# Minibinder interactions with a DUF3575 domain-containing protein

Target, a DUF3575 domain-containing protein from Bacteroidota: MIPVLLFTVSTLALAQESAQSDKTKLNAGCTFSLNSNGISSIPSFSLGAPAIIAAPSFTLGRFNYEPVLAYDLDIQPWFIDNWFRYKIVDKQRFEFRTGVNFSMYFSDYKLPDETVLQGQRYWVAEFTAIYKPSSASYLSGACWIDRGQDAGTIDGLYFSIMGERSEIGIGKSFLLAANLHLFYIDYNGNNDGLFISPKLTTSLKNKPFALFFHVIQAITGNITPFPGFSWNMGIAYSL

Starting minibinder, 75 residues: SRESKSQQASLNEFKERFGDENPPDVEEAERLFREYWELLDAPDADSPENRRRRAELAERIKAIFRRNLKWYFRR

The predicted pose of the binder on its target:
Amino acid sequence: MIPVLLFTVSTLALAQESAQSDKTKLNAGCTFSLNSNGISSIPSFSLGAPAIIAAPSFTLGRFNYEPVLAYDLDIQPWFIDNWFRYKIVDKQRFEFRTGVNFSMYFSDYKLPDETVLQGQRYWVAEFTAIYKPSSASYLSGACWIDRGQDAGTIDGLYFSIMGERSEIGIGKSFLLAANLHLFYIDYNGNNDGLFISPKLTTSLKNKPFALFFHVIQAITGNITPFPGFSWNMGIAYSL
Amino acid sequence: SRESKSQQASLNEFKERFGDENPPDVEEAERLFREYWELLDAPDADSPENRRRRAELAERIKAIFRRNLKWYFRR
Repeated sequence: MIPVLLFTVSTLALAQESAQSDKTKLNAGCTFSLNSNGISSIPSFSLGAPAIIAAPSFTLGRFNYEPVLAYDLDIQPWFIDNWFRYKIVDKQRFEFRTGVNFSMYFSDYKLPDETVLQGQRYWVAEFTAIYKPSSASYLSGACWIDRGQDAGTIDGLYFSIMGERSEIGIGKSFLLAANLHLFYIDYNGNNDGLFISPKLTTSLKNKPFALFFHVIQAITGNITPFPGFSWNMGIAYSL
Repeated sequence: SRESKSQQASLNEFKERFGDENPPDVEEAERLFREYWELLDAPDADSPENRRRRAELAERIKAIFRRNLKWYFRR
């Protein structure tokens, strides 16, 4: 089960990476974020507390390695993703790619006389199609197929549509990006939900800082208790 | 208490994740935790008998979690 926040970060990297195709040059970057609330598309995988996330990105031609390292403020792991992605189709206005993720989700158990941190392993397959009508906009669709590898893990299916418009000027110093994410999840074949998730990001022109606000609203589904509404606000720094 | 509230949250997560896979262990863990909390909140919580019984319950609770979690880190 992969948090939606990380998918949003990866989508921003996708829009930027479409212009780079030199197979002999490694391109690397990293985005750090401080989050008021660690929220996930899968409600039971939400942290529900402030979080720090590091999202390195390594690109070599059509290949992308996009790990995500997520922690609470005491540096306890929340989850770790290892996304390996490949651009099957890489055109100026269109991209189709596939990926695989080896993911770990962490649970903290408070027992008498000790605390135990358990890791849960997942393999995820990803398929993504991206339409890029301009350098500042995209529309994408994606599918994830999640398979838990440990006792107490779950299998999942995820379908999404996402649209973004970025580089909207506000005055002389600020840029705005607006993102809308509509997604469907299915938990073990009988516990599903449809969600809408807007995100607004403001940044200083030519600076590595961004401020963002992000909402996840359940529209309908069979998840119990019903997930309802969650939100997150944060600061990002990109290298 | 704060200890029992954080332990209750852990028990709830354990029930959610293992309730279908190992119902007997989940039921036993819940029973042992409730007895542990009753002893912790009792007027004689500081007595040697109470402390010995809580220690016994603690070891049984940990054994149940260890055999279900499979791999984990102690802290």

The site centred on target residues 107–121, two strands joined by a turn at P112, with the D150–G152 loop nearby. The binder's first helix lay against target Y109, K110 and this loop, its other two helices met P112, and its C-terminal strand paired with target T115 and L117.

All structures and outcomes here were computed, and none was tested experimentally. Each step made one or more replacements in the template, the best design up to that point.

## The binder loop and first helix

Step 1 compared L69->F/K70->H with the starting design for predicted binding, and the advantage went to the variant. F69 kept leucine's packing on target Y109 and Q118 and also reached V116, although a backbone hydrogen bond to Q118 was lost. K70 had made no stable contact, whereas H70 lay against target D150 and A151 and hydrogen-bonded to the A151 backbone. Either ring could have helped by covering more surface. Both entered the template.

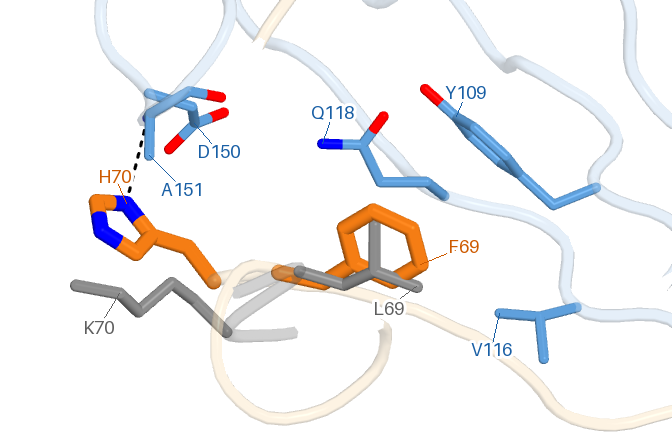
L69->F/K70->H near target Y109, V116, Q118, D150 and A151, with old side chains gray, new ones orange and target residues blue. Only one of the repeated predictions is pictured each time, with dashes for its possible hydrogen bonds; some don't hold up in repeat predictions, and the text doesn't count them.

In step 2, for R17->K/F18->N/I61->L/Y72->W, the predicted affinity declined sharply. K17 still hydrogen-bonded to target Q120, and L61 and W72 kept their predecessors' contacts with target P112 and V116. N18, however, only grazed target A151, where phenylalanine had covered both A151 and G152. That loss was a plausible cause, though it was not isolated. The template was kept.

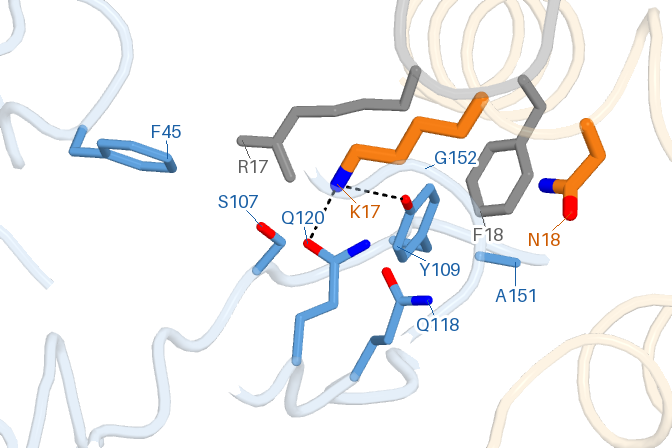
R17->K/F18->N near target Y109, Q120, A151 and G152.

Step 3 tested R17->L alone, and next to the template it was predicted to bind worse. Leucine packed on target G152 but could not reproduce arginine's hydrogen bond to Q120. This suggested that the position suited a long polar side chain, and R17 stayed.

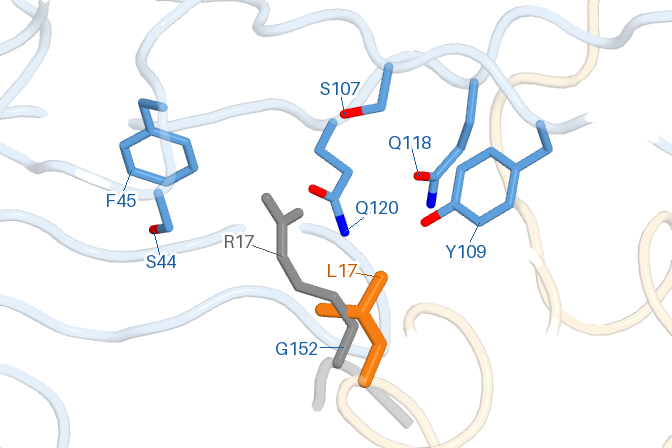
R17->L near target S107, Q120 and G152.

## Helical faces around target Y109 and P112

Per the model, Y36->F/F65->M in step 4 probably impaired recognition severely. In the template, Y36 packed on target P112, and F65 on Y109 and L111. The variant could not be placed reliably, so its contacts were unknown. Flexible methionine may have filled the space less well than a ring, but the missing hydroxyl at 36 could also have mattered. Neither replacement was retained.

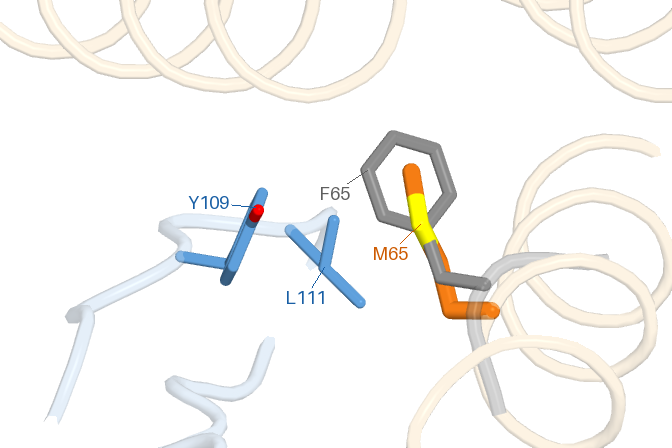
F65->M, laid onto the template's pose, near target Y109 and L111.

Step 5 set E13->V against the template, and predicted binding favored the variant. Valine gave up glutamate's hydrogen bond to target S107 but kept the packing on Y109. Binder R17 now bonded to S107 instead, and binder E16 gained a hydrogen bond to target S44. A nonpolar neighbor probably suited the tyrosine ring while leaving S107 free for arginine. V13 was carried forward.

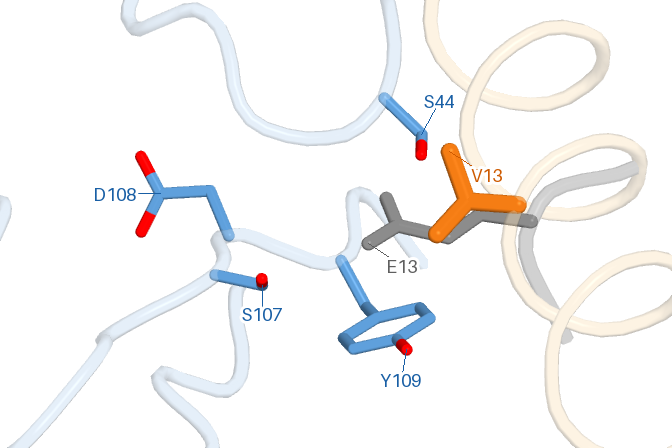
E13->V near target S44, S107 and Y109.

With A58->S/F65->Y/F69->K/H70->L in step 6, the computed affinity fell steeply, and no dependable binding position emerged. The replacements added polarity at three nonpolar contacts with target P112, L111 and Y109, and removed the histidine that bonded to target D150 and A151. Their separate effects could not be resolved, and all were discarded.

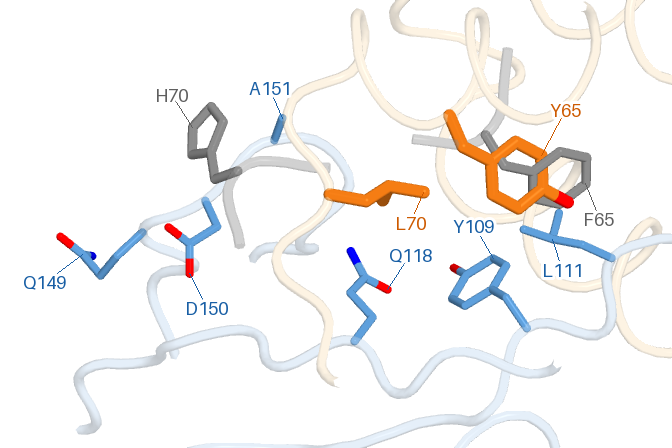
H70->L and F65->Y near target Y109, L111, D150 and A151.

In step 7, the F18->Y/Y36->S variant was predicted to bind far worse than the template. Y18 preserved the packing on target A151 and G152 and added hydrogen bonds to Q118 and the A151 backbone. Serine at 36 was too short to maintain the packing on target P112. Binder F14 also lost target Y109, and E16 and R17 lost their bonds to target S44, suggesting that the first helix had shifted. The pair was dropped.

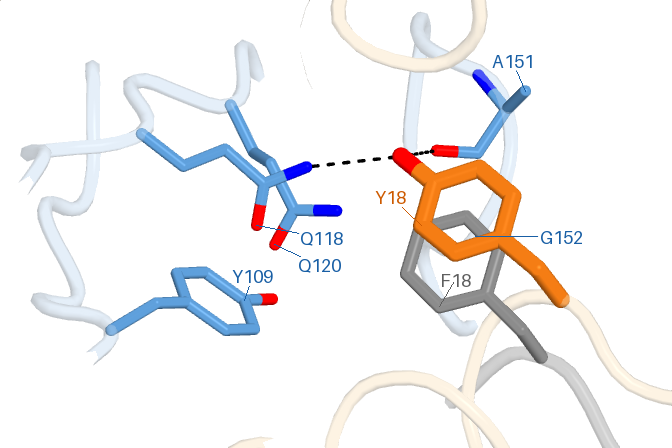
F18->Y near target Q118, A151 and G152.

According to the model, V13->M/R17->M/R66->E/R75->S in step 8 probably weakened recognition greatly. The arrangement of the complex became uncertain. Besides changing a contact with target Y109, the set removed three arginines: R17 had bonded to target S44, S107 and Q120, R66 had formed a salt bridge with E114, and R75 had bonded to Q76. Glutamate at 66 might also have repelled target E114. The template stood.

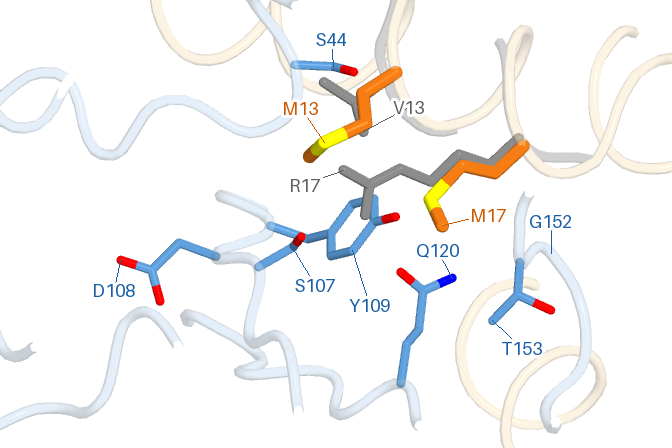
R17->M and V13->M, laid onto the template's pose, near target S44, S107, Y109 and Q120.

## Contacts at target S44, Y109 and Q118

Step 9 compared E16->Q/F18->Y/L40->D/F69->M with the template, which held the advantage in predicted binding and was kept. Q16 lost glutamate's hydrogen bond to target S44, while Y18 again added one to Q118. M69 touched the same three target residues as phenylalanine, and position 40 had no lasting contact before or after. Binder R17 also lost its bond to the target S44 backbone, so weaker anchoring there was one possible explanation.

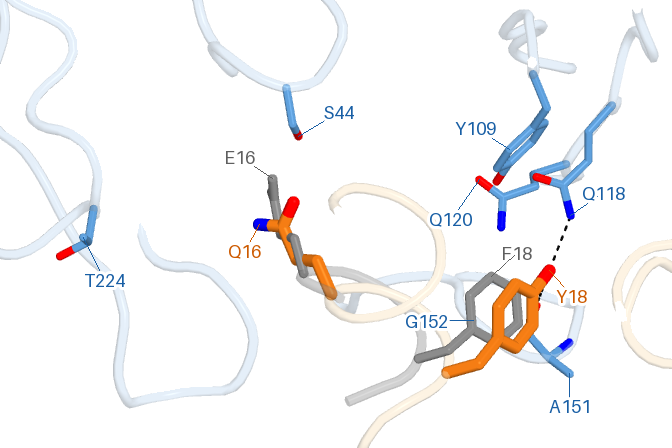
F18->Y and E16->Q near target S44, Q118, A151 and G152.

For V13->K/F69->L in step 10, the modelled affinity declined. K13 still packed on target Y109, and it added contact with S107 and a hydrogen bond to the D108 backbone. L69, as in the starting design, fell short of target V116. The smaller side chain at 69, a charge beside target Y109, or both may have outweighed the new bond. Neither was adopted.

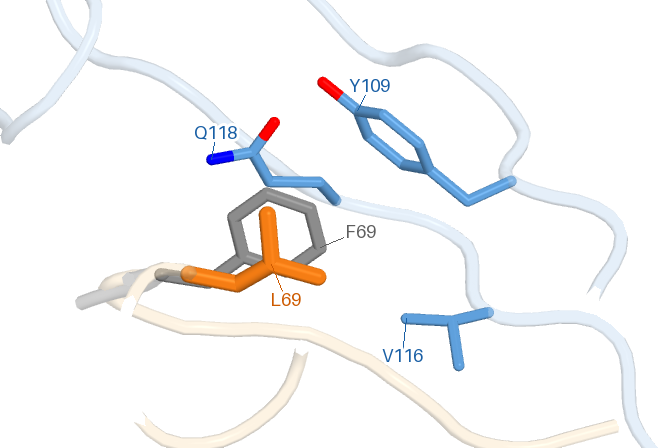
F69->L near target Y109, V116 and Q118.

Step 11 tested E16->D, which was expected to bind worse than the template. Aspartate kept the hydrogen bond to target S44 and added one to Y187, so its own contacts did not explain the result. Elsewhere, binder R17 lost its packing on target G152, H70 its bond to D150, and W71 its contact with F106. The shorter side chain may have pulled the binder slightly out of position. E16 remained.

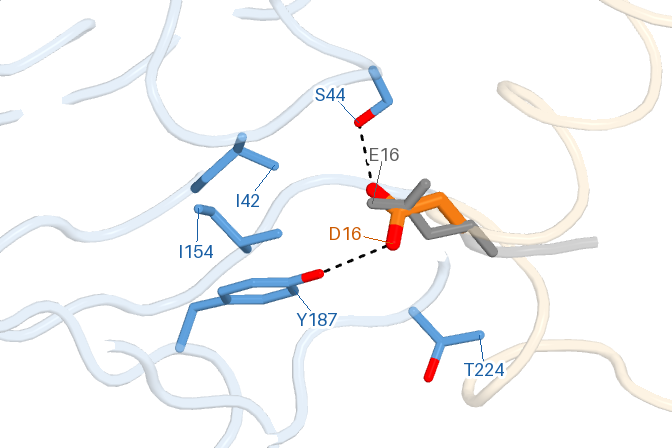
E16->D near target S44 and Y187.

Per the model, S10->A/P23->G/H70->V/R74->G in step 12 probably caused a large loss of recognition. A10 kept its contact with target Y109 but lost serine's packing and hydrogen bond at K110. V70 touched target D150 without histidine's hydrogen bonds, and G74 gave up a salt bridge to target E114. Position 23 lay outside the interface. The loss of several polar anchors, perhaps with added flexibility from two glycines, could have accounted for the outcome. The set was rejected.

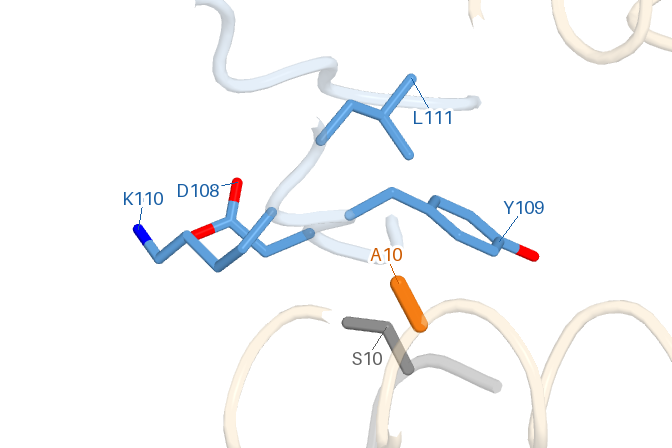
S10->A near target Y109 and K110.

Step 13 weighed F69->N against the template, and predicted binding strongly favored the template. No reliable complex was obtained. Phenylalanine had spanned target Y109, V116 and Q118, a surface that a small polar amide was unlikely to cover. As a single replacement, this showed directly that position 69 mattered in the model. F69 was retained.

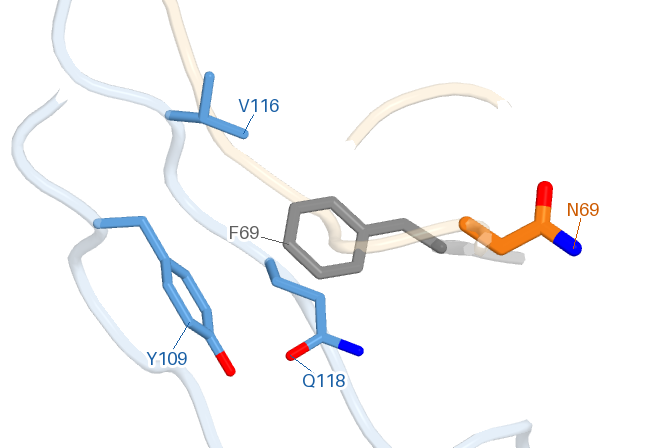
F69->N, laid onto the template's pose, near target Y109, V116 and Q118.

## The binder strand and neighboring helices

In step 14, for V13->L/E21->Q/W71->F/F73->Y, the predicted affinity improved. L13 still packed on target Y109, and Q21 kept glutamate's contacts with A151 and G152. F71 lost tryptophan's side-chain hydrogen bonds and its contacts with target F106 and Q120, but packed on G119, R121 and D150. Both F71 and Y73 preserved the backbone pairing with the target strand, although Y73 no longer packed on L117. The contacts offered no clear reason for the gain. All four replacements entered the template.

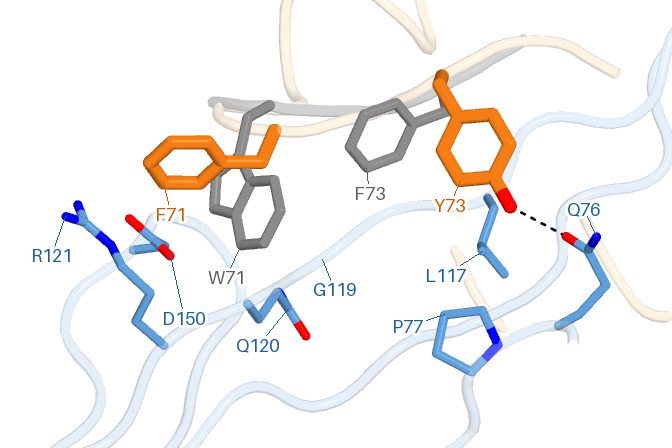
W71->F and F73->Y near target L117, G119, R121 and D150.

Next to the new template, L13->D/F71->H in step 15 was predicted to bind much worse. D13 hydrogen-bonded to target Y109 but placed a carboxylate where leucine had been. Binder R17 lost its bond to target S107 and E16 its bond to S44, reversing gains from step 5. H71 retained the pairing with target G119 but no longer packed on R121 or D150. Both positions may have favored nonpolar side chains, and L13 and F71 stayed.

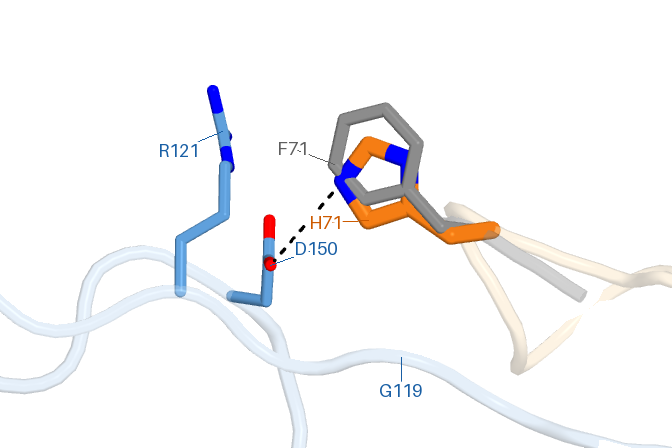
F71->H near target G119, R121 and D150.

By the model's estimate, Q21->H/F69->N in step 16 probably impaired recognition. H21 touched target G152 but lost glutamine's hydrogen bond there and its packing on A151. In this background the complex could be placed with N69, which bonded to target Q118 while leaving Y109 and V116 uncovered. This supported the inference that a hydrogen bond was a poor substitute for the ring. The template was unchanged.

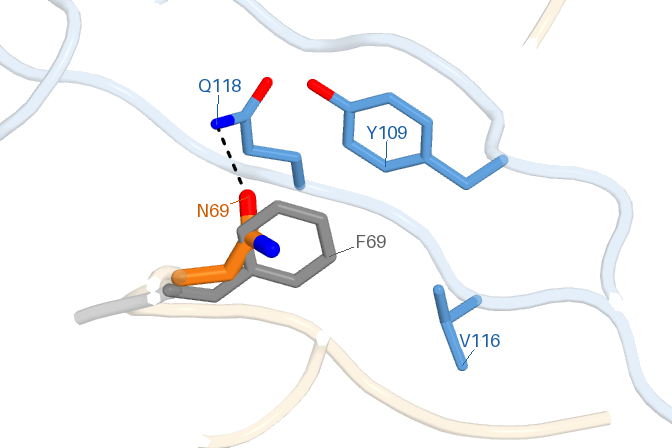
F69->N near target Y109, V116 and Q118.

Step 17 compared K62->L/F69->M with the template for predicted binding, and the advantage went to the template. L62 packed on target L111 and E114 as lysine had, but removed a positive charge beside that glutamate, and binder R66 lost its salt bridge to it. M69 kept target Y109 and Q118 but this time missed V116. Either change could have contributed, and neither was kept.

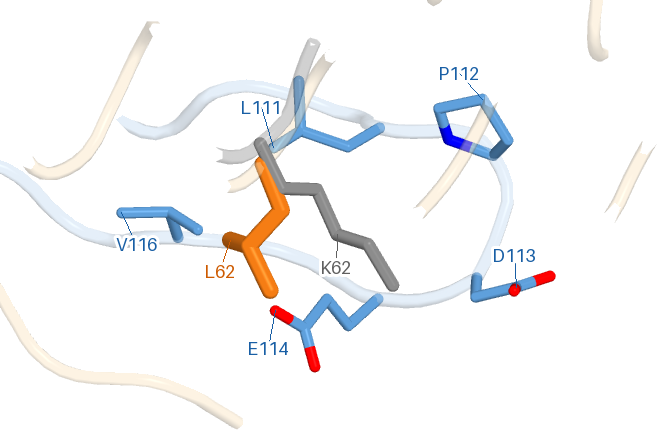
K62->L near target L111 and E114.

For F14->V/A58->K in step 18, the computed affinity dropped sharply, and the binder's placement became uncertain. F14 had packed on target Y109, and A58 on P112. Valine may have been too small to reach the tyrosine, and lysine too bulky for the space beside the proline. The pair was not adopted.

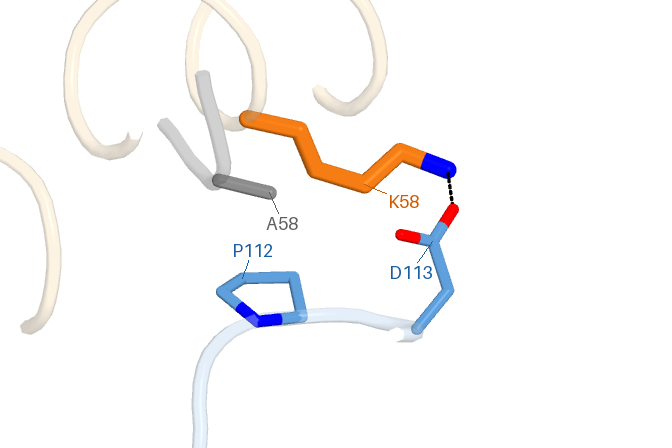
A58->K near target P112 and D113.

## What the target favored

The best design was the step 14 variant, which differed from the start by E13->L/E21->Q/L69->F/K70->H/W71->F/F73->Y. It was predicted to bind far better than the starting design, with a confidently modelled interface.

Best design: SRESKSQQASLNLFKERFGDQNPPDVEEAERLFREYWELLDAPDADSPENRRRRAELAERIKAIFRRNFHFYYRR

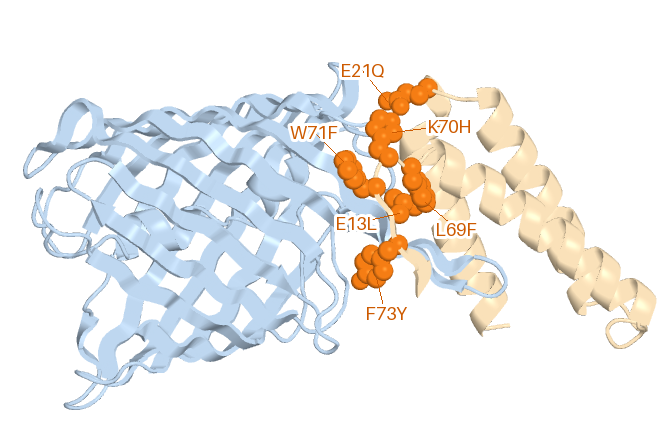
The whole final complex, with the target pale blue, the binder pale orange and side chains that differ from the start as orange spheres.

The predictions favored a largely nonpolar enclosure for target Y109, formed by valine or leucine at binder position 13 and phenylalanines at 14, 65 and 69. F69 also reached target V116, and every variant that replaced it fared worse. Target P112 was surrounded by binder F33, Y36, A58 and I61, while the D150–G152 loop met binder F18, Q21, H70 and F71. Binder residues 71, 73 and 75 paired through their backbones with the target strand.

Polar contacts were favored where the side chain had the appropriate reach: binder E16 to target S44, R17 to S44, S107 and Q120, S10 to the K110 backbone, and R66 to E114. Single replacements supported the choices at 13, 16, 17 and 69, while the other preferences rested on combined changes or contacts alone.

The predictions argued against charge at binder position 13, shorter side chains at 16, 17 or 69, loss of the rings facing target Y109 and P112, and removal of positive charge near target E114. Additional hydrogen bonds did not reliably improve predicted binding, particularly when existing packing was lost.